# Fitting a helical minibinder to a sulfur carrier protein

How can a binder cover exposed aromatic side chains while also satisfying the charges and loop backbone around them? That is the problem posed by this site on the molybdopterin synthase sulfur carrier subunit from Oceanospirillaceae.

Target sequence: MIRVYFFAKIKEQLSLDFFDLDIKTPCTVFDIRKSLISEFNTYEKLFSIDYAICAVNQELSDEKKCVESNDEVAFFPPVTGG

Starting 94-residue minibinder: SARLIIGIAESIVDALPEEPRMAMNTLAQMAGELEDEPEEMRELGRELGELAEEAVERAREEAEDEEELREIARNLAREARRIIRRMRRVERRQ

Computed backbone of the complex, before any changes:
Amino acid sequence: MIRVYFFAKIKEQLSLDFFDLDIKTPCTVFDIRKSLISEFNTYEKLFSIDYAICAVNQELSDEKKCVESNDEVAFFPPVTGG
Amino acid sequence: SARLIIGIAESIVDALPEEPRMAMNTLAQMAGELEDEPEEMRELGRELGELAEEAVERAREEAEDEEELREIARNLAREARRIIRRMRRVERRQ
């Protein structure tokens, strides 16, 4: 299980500060993004790679970053596009 | 928590050389996430947000080329790191 934090518009639209994602670890940021899209399918665009930036343990991370159960994961958009 | 936000903000600052416009806009956003913190941290978040927003505005209005944009980003990175160090001291006391 991985706790995923949300900030800015993602937090606002989901009305959630975080979600405890039931996913097998170790996994990648790509796996987490895909699982979040499945979990929140009506908000799929909020988690698209073109929109949401990911940080793992406070560091901006790419899709191949390895994630373990005790890691802190965050998703947030870049400011404006809007 | 403030610890998480401060760390992410520092990582965004580290992205300024490679992605200056994205980083300065995103830094302003992340600084705003500190509004629910105690007064001292909230004030530092406001300082950081204002600094980043000023850089965004300068980049939009004054940066005619890559050299000017890099100068704005370097100045922001220097000042933002000073504020982040103050945030970390406050966070350790809380």
């Amino acid at each position: 299980m991985i706790r995923v934090y949300f900030f800015a518009k993602i937090k606002e639209q989901l009305s959630l500060d975080f979600f405890d994602l039931d996913i097998k670890t170790p996994c990648t940021v790509f796996d987490i993004r895909k699982s979040l899209i499945s979990e929140f399918n009506t908000y799929e665009k909020l988690f698209s790679i073109d929109y949401a930036i990911c940080a793992v343990n406070q560091e901006l991370s790419d899709e191949k970053k390895c994630v373990e159960s005790n890691d802190e994961v965050a998703f947030f958009p870049p400011v404006t596009g809007g | 928590s403030a610890r998480l936000i401060i760390g992410i903000a520092e990582s965004i600052v580290d992205a300024l050389p490679e992605e200056p416009r994205m980083a300065m806009n995103t830094l302003a956003q992340m600084a705003g996430e500190l509004e629910d913190e105690p007064e001292e941290m909230r004030e530092l978040g406001r300082e950081l947000g204002e600094l980043a927003e000023e850089a965004v505005e300068r980049a939009r209005e004054e940066a005619e080329d890559e050299e000017e944009l890099r100068e704005i980003a370097r100045n922001l990175a220097r000042e933002a790191r000073r504020i982040i160090r103050r945030m970390r001291r406050v966070e350790r006391r809380q």

All structures and binding outcomes here come from prediction, not measurement.

Initially, binder helix 1 lies against target Tyr5, Phe7, Phe76 and the Gln58–Leu60 loop, while helix 2 stretches from target Val79 to Lys11. Each mutant is built on, and compared with, the best design so far, called the reference.

## Q29V

What does replacing a helix 2 glutamine with valine do? It is predicted to improve binding greatly, and the mutant becomes the reference.

Binder Gln29 touches target Ala8 and Val79 and hydrogen-bonds to the Pro77 backbone. Valine gives up that bond and nestles against target Pro77, Val79 and Thr80. Binder Met22 and Thr26 also gain contact with target Ile53, suggesting that a compact nonpolar side chain lets the helix settle better.

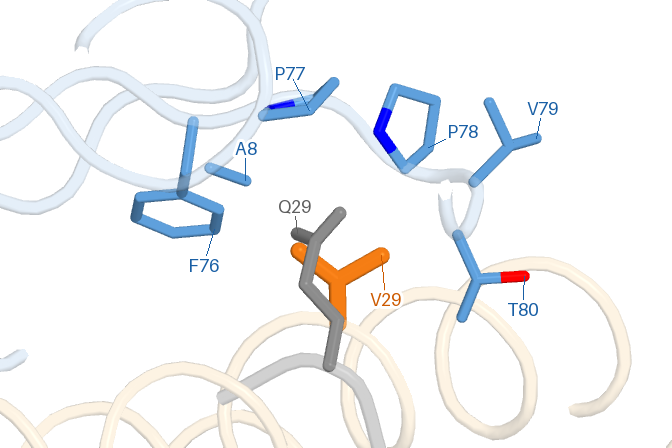
Q29V near target Ala8, Pro77, Val79 and Thr80, with the old side chain gray, the new orange and target residues blue. Each close-up shows one of several predicted models, with close polar atoms joined by dashes; the discussion ignores those that don't recur across predictions.

## S11K

Can lysine replace serine in helix 1? This mutant is predicted to bind far worse.

Binder Ser11 rests against target Glu59 and hydrogen-bonds to the Leu60 backbone. Lysine might seem a natural partner for glutamate, but no reliable complex emerges. The spot probably favors a short polar group.

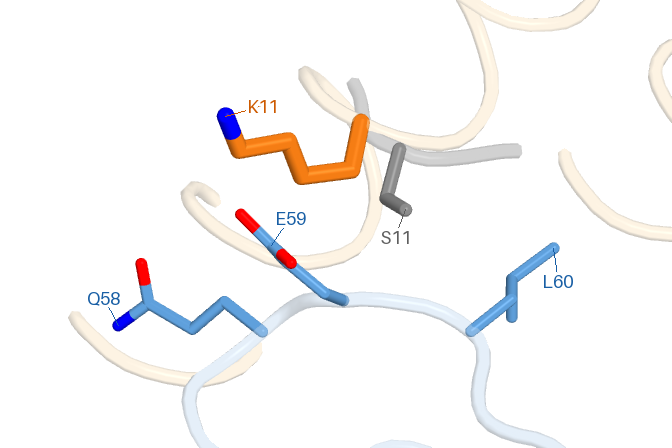
S11K beside target Gln58, Glu59 and Leu60.

## L4A + E33V

What follows from shortening a side chain on each contacting helix? The pair is predicted to be severely damaging.

Binder Leu4 covers target Tyr5 and Phe7, while binder Glu33 hydrogen-bonds to the target's Ala8 backbone and forms a salt bridge with Lys11. The mutant's placement is uncertain. Alanine offers less surface and valine cannot make those polar bonds, so either could be responsible.

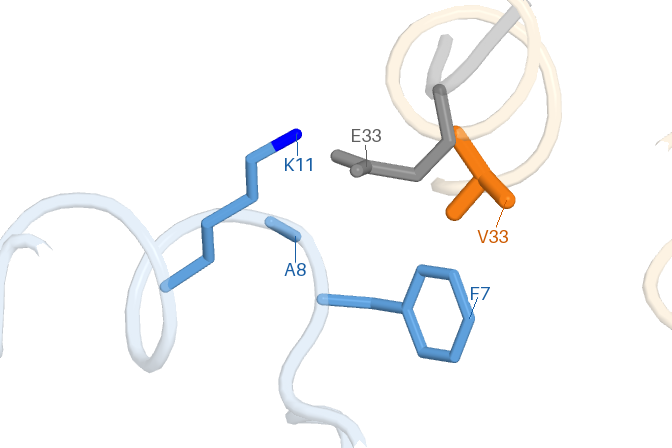
E33V beside target Phe7, Ala8 and Lys11.

## I8N + N25M

How does a more polar helix 1 combine with a greasier helix 2? The mutant underperforms badly in silico, with no dependable binding mode.

Binder Ile8 sits against target Ala55, Gln58 and Phe76, whereas binder Asn25 only grazes the target's Pro78–Thr80 loop. Burying an amide at position 8 is plausibly costly, though neither edit is tested alone.

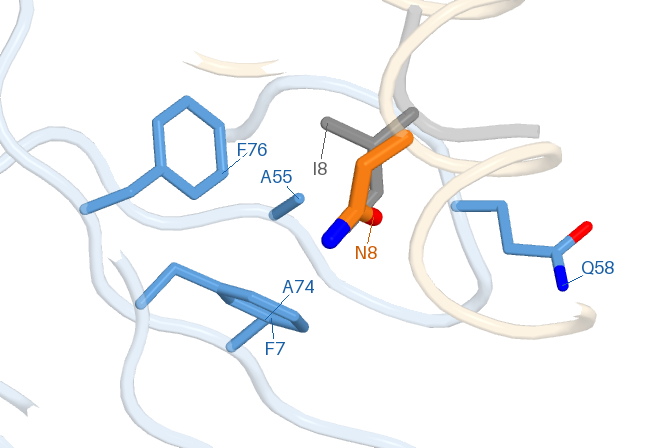
I8N among target Ala55, Gln58 and Phe76.

## V29Q + G45I

What if glutamine returns while helix 3 gains an isoleucine? The result is expected to be a much weaker binder.

It cannot be placed with confidence. The reversion removes the valine that fits target Pro77, Val79 and Thr80. Binder Gly45 has no lasting target contact, although isoleucine there might disturb the binder's own fold.

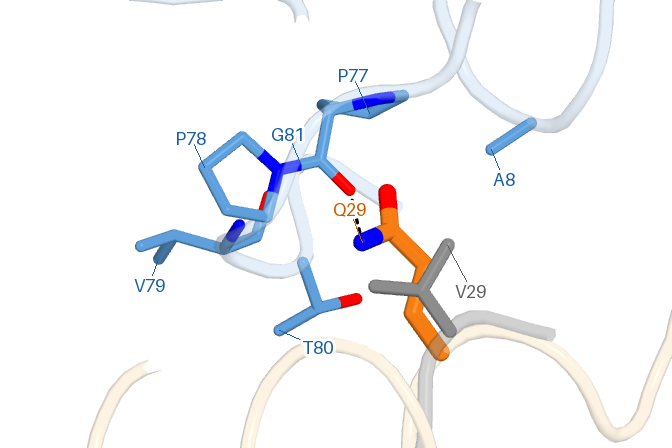
V29Q near target Pro77, Val79 and Thr80.

## N25H + E39P

Do histidine in helix 2 and proline in helix 3 matter? Together they are predicted to be tolerated, without clear gain, so the reference stands.

Binder His25, like asparagine, merely brushes target Pro78 and Val79, and position 39 makes no consistent target contact either way. Both appear peripheral.

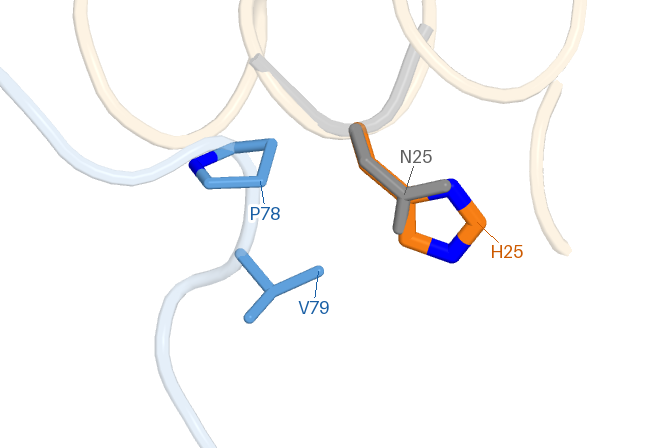
N25H beside target Pro78 and Val79.

## N25G + T26A

What comes of trimming two neighbors in helix 2? This is predicted to be advantageous, and both edits are carried forward.

Binder Thr26 leans on target Ile53, Phe76 and Pro78. Alanine sheds that packing in this model but keeps the backbone-to-backbone hydrogen bond with Pro78, which binder Gly25 only skims. Binder Ile12 gains contact with target Phe76. Less bulk may allow closer seating, but the credit cannot be divided.

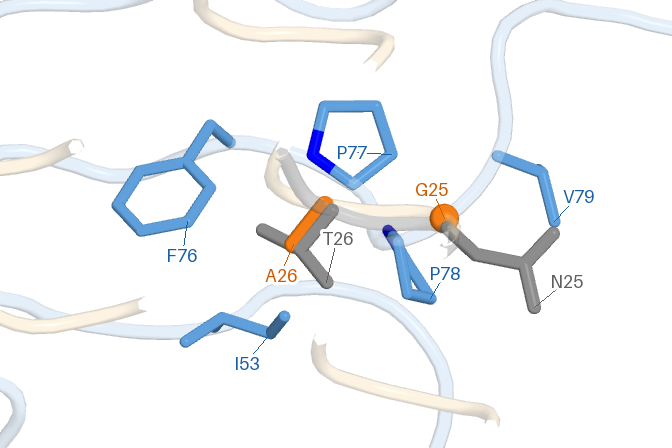
N25G + T26A near target Ile53, Phe76 and Pro78.

## S11M

Does methionine suit binder position 11? It is predicted to impair binding sharply.

No trustworthy arrangement is found, and methionine lacks the hydroxyl that serine can offer the target's Leu60 backbone. Since lysine fares similarly, excess length or the missing hydroxyl seems a better explanation than charge.

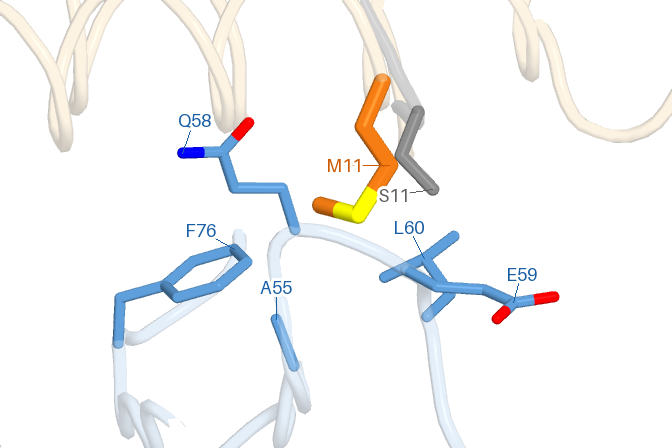
S11M near target Gln58, Glu59 and Leu60.

## A26V + E33F

How does helix 2 fare with two more hydrophobic side chains? The mutant is predicted to bind much worse, and its docking is unresolved.

Valine may crowd the backbone bond between binder Ala26 and target Pro78. Phenylalanine could in principle stack with target Phe7, but it cannot replace glutamate's bonds to target Ala8 and Lys11.

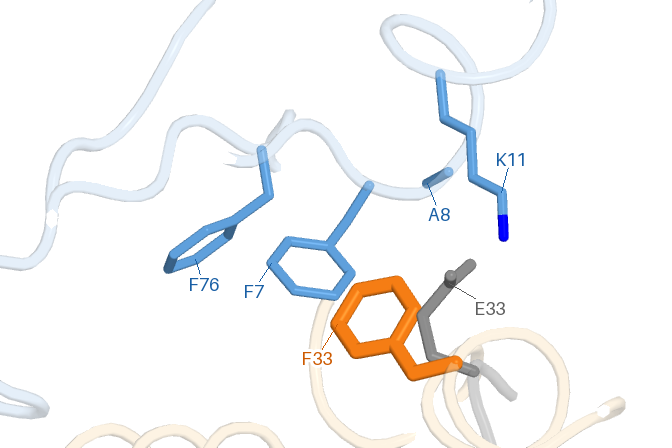
E33F beside target Phe7, Ala8 and Lys11.

## G7T + A26W

What happens when two small residues grow? The combination is predicted to be highly damaging.

Binder Gly7, in helix 1, scarcely reaches target Gln58, while binder Ala26 lies backbone to backbone with target Pro78. Tryptophan may obstruct that approach, but without a credible complex the cause stays uncertain.

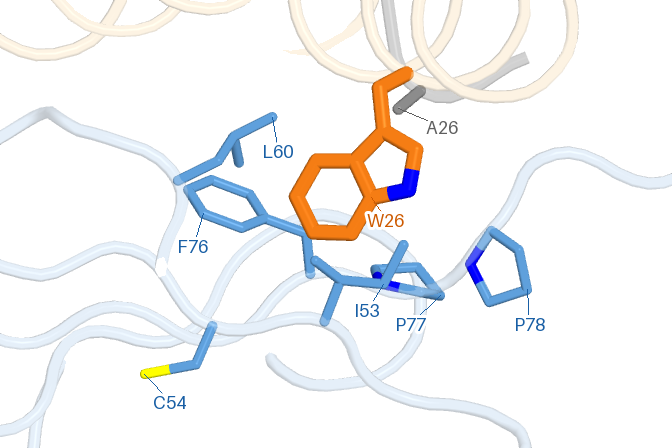
A26W among target Ile53, Phe76 and Pro78.

## L4M + M22R

What do methionine in helix 1 and arginine in helix 2 bring? This mutant outperforms the reference in silico and replaces it.

Binder Met4 keeps leucine's contacts with target Tyr5 and Phe7 and adds Glu72. Binder Arg22 retains methionine's contact with target Ile53, adds Pro78, and hydrogen-bonds to the backbone of Ile49 and Asp50. Its long stem and hydrogen-donating tip seem suited to this loop, though either edit may contribute.

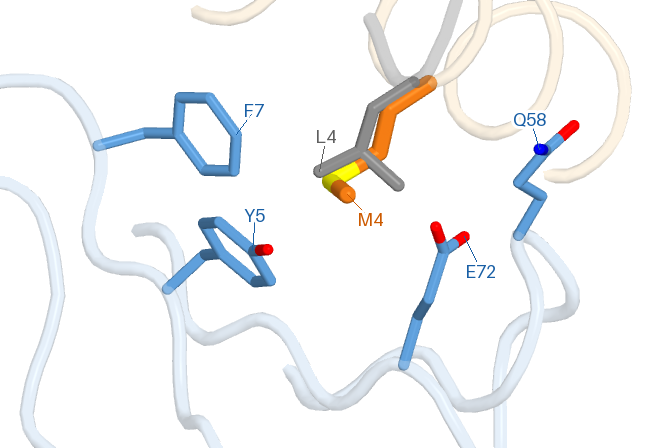
L4M beside target Tyr5, Phe7 and Glu72.

## I12L + R22I

Can leucine and isoleucine serve at these positions? The mutant is expected to be a weaker binder.

Binder Leu12, in helix 1, preserves isoleucine's contacts with target Leu60 and Phe76. Binder Ile22, however, loses arginine's hydrogen bonds and hardly reaches target Ile53 and Pro78, making it the likelier cause. Binder Ser11 also stops packing against target Glu59.

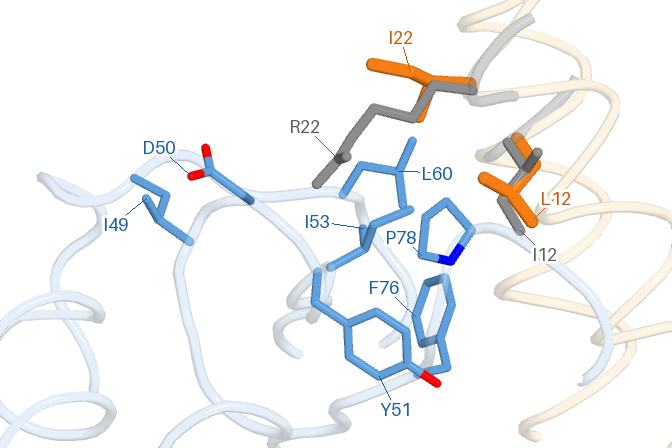
I12L + R22I near target Ile49, Asp50, Ile53, Leu60 and Phe76.

## I5V

Does removing one carbon from helix 1 register? The edit is predicted to be tolerated, with binding about unchanged, and is not kept.

Binder Ile5 rests on target Phe7, which valine only brushes, so this contact apparently contributes little.

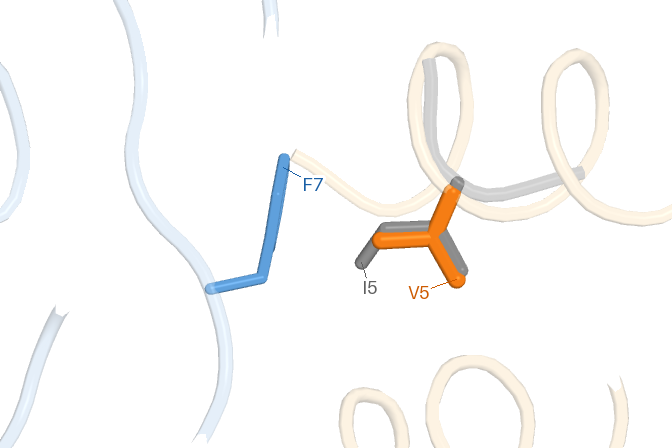
I5V beside target Phe7.

## R22K + E33L

Can lysine stand in for arginine, and leucine for glutamate? Together they are predicted to impair binding greatly.

Binder Lys22 still meets target Ile53 and Pro78, and binder Leu33 still meets target Phe7. Gone are the hydrogen bonds to target Ile49, Asp50 and Ala8, the Lys11 salt bridge, and some packing by binder Ile5, Ala26 and Val29. Nonpolar contact alone seems a poor substitute.

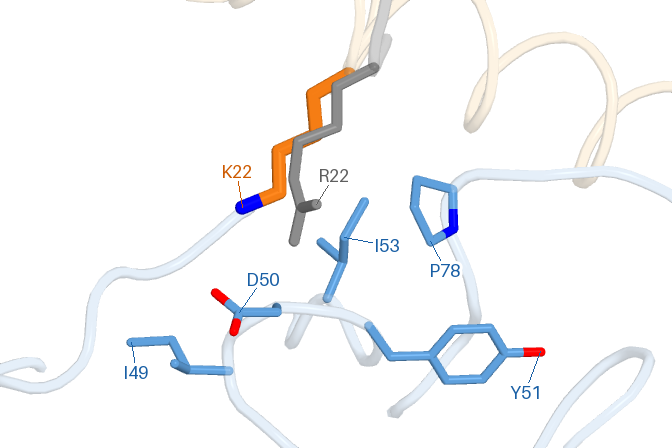
R22K near target Ile49, Asp50, Ile53 and Pro78.

## A15V + V29L

What about modestly enlarging one nonpolar residue on each contacting helix? The mutant underperforms heavily in silico.

Binder position 15 barely meets target Leu60 either way. Binder Leu29 gains target Ala8 and Phe76 but loses Thr80, and binder Arg22 loses its hydrogen bonds. Leucine may shift the helix, trading distant bonds for local packing, although A15V cannot be excluded.

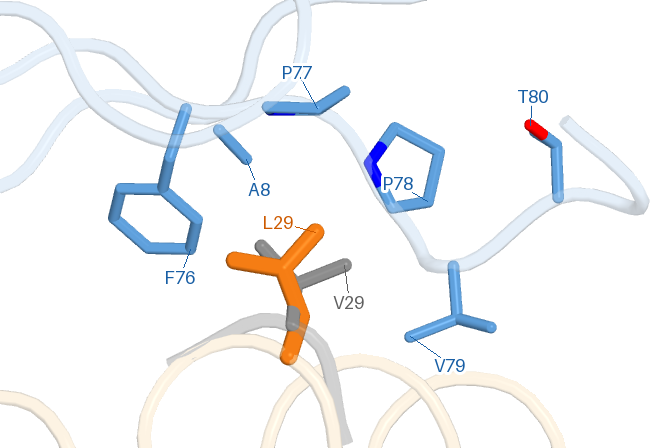
V29L among target Ala8, Phe76, Pro77, Val79 and Thr80.

## V29Q

How does glutamine alone fare in the current reference? It is predicted to bind far worse than valine.

Binder Gln29 recovers its hydrogen bond to the target's Pro77 backbone but loses Val79, while binder Arg22 releases target Ile49 and Asp50. The same release accompanies leucine, suggesting that longer side chains here unseat helix 2.

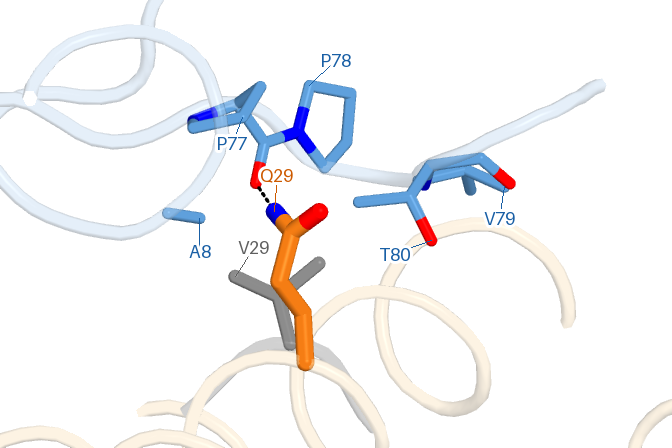
V29Q beside target Ala8, Pro77, Val79 and Thr80.

## I8W + G25Y

What does adding an aromatic ring to each contacting helix do? The mutant is expected to be a far weaker binder, with no convincing bound structure.

Tryptophan may overfill the space that binder Ile8 occupies between target Ala55, Gln58 and Phe76. Tyrosine also adds bulk where glycine just skirts target Pro78 and Val79.

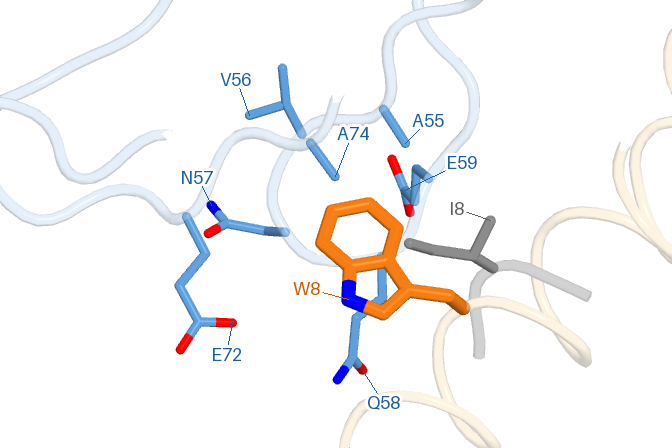
I8W near target Ala55, Gln58 and Ala74.

## What this target wants from a binder

The best design carries L4M + M22R + N25G + T26A + Q29V and is predicted to bind far better than the start, with a confidently modelled interface.

Final sequence: SARMIIGIAESIVDALPEEPRRAMGALAVMAGELEDEPEEMRELGRELGELAEEAVERAREEAEDEEELREIARNLAREARRIIRRMRRVERRQ

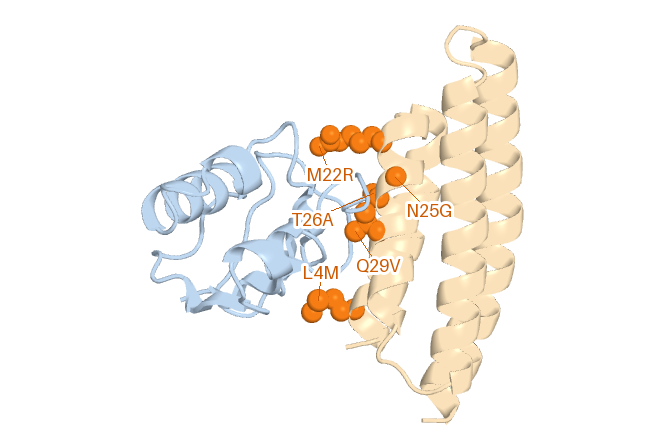
The final complex, with the target pale blue, the binder pale orange and side chains that differ from the start as orange spheres.

The predictions favor a nonpolar center, with binder Met4, Ile8, Ile12 and Met30 covering target Tyr5, Phe7, Leu60 and Phe76. Along the target's Pro77–Thr80 loop they favor compact residues: valine at binder position 29, the clearest single gain, and alanine at 26 together with glycine at 25.

Around that center, they favor specific polar partners: binder Ser11 for the target's Leu60 backbone, Arg22 for its Ile49 and Asp50 backbone, and Glu33 for its Ala8 backbone and Lys11. Binder Arg3 pairs with target Glu72, but its importance is untested.

The predictions argue against long side chains at binder positions 11 and 29. With less certainty, because the edits come in pairs, they also disfavor bulk at 26, polar or oversized residues at 8, and giving up the polar bonds at 22 and 33.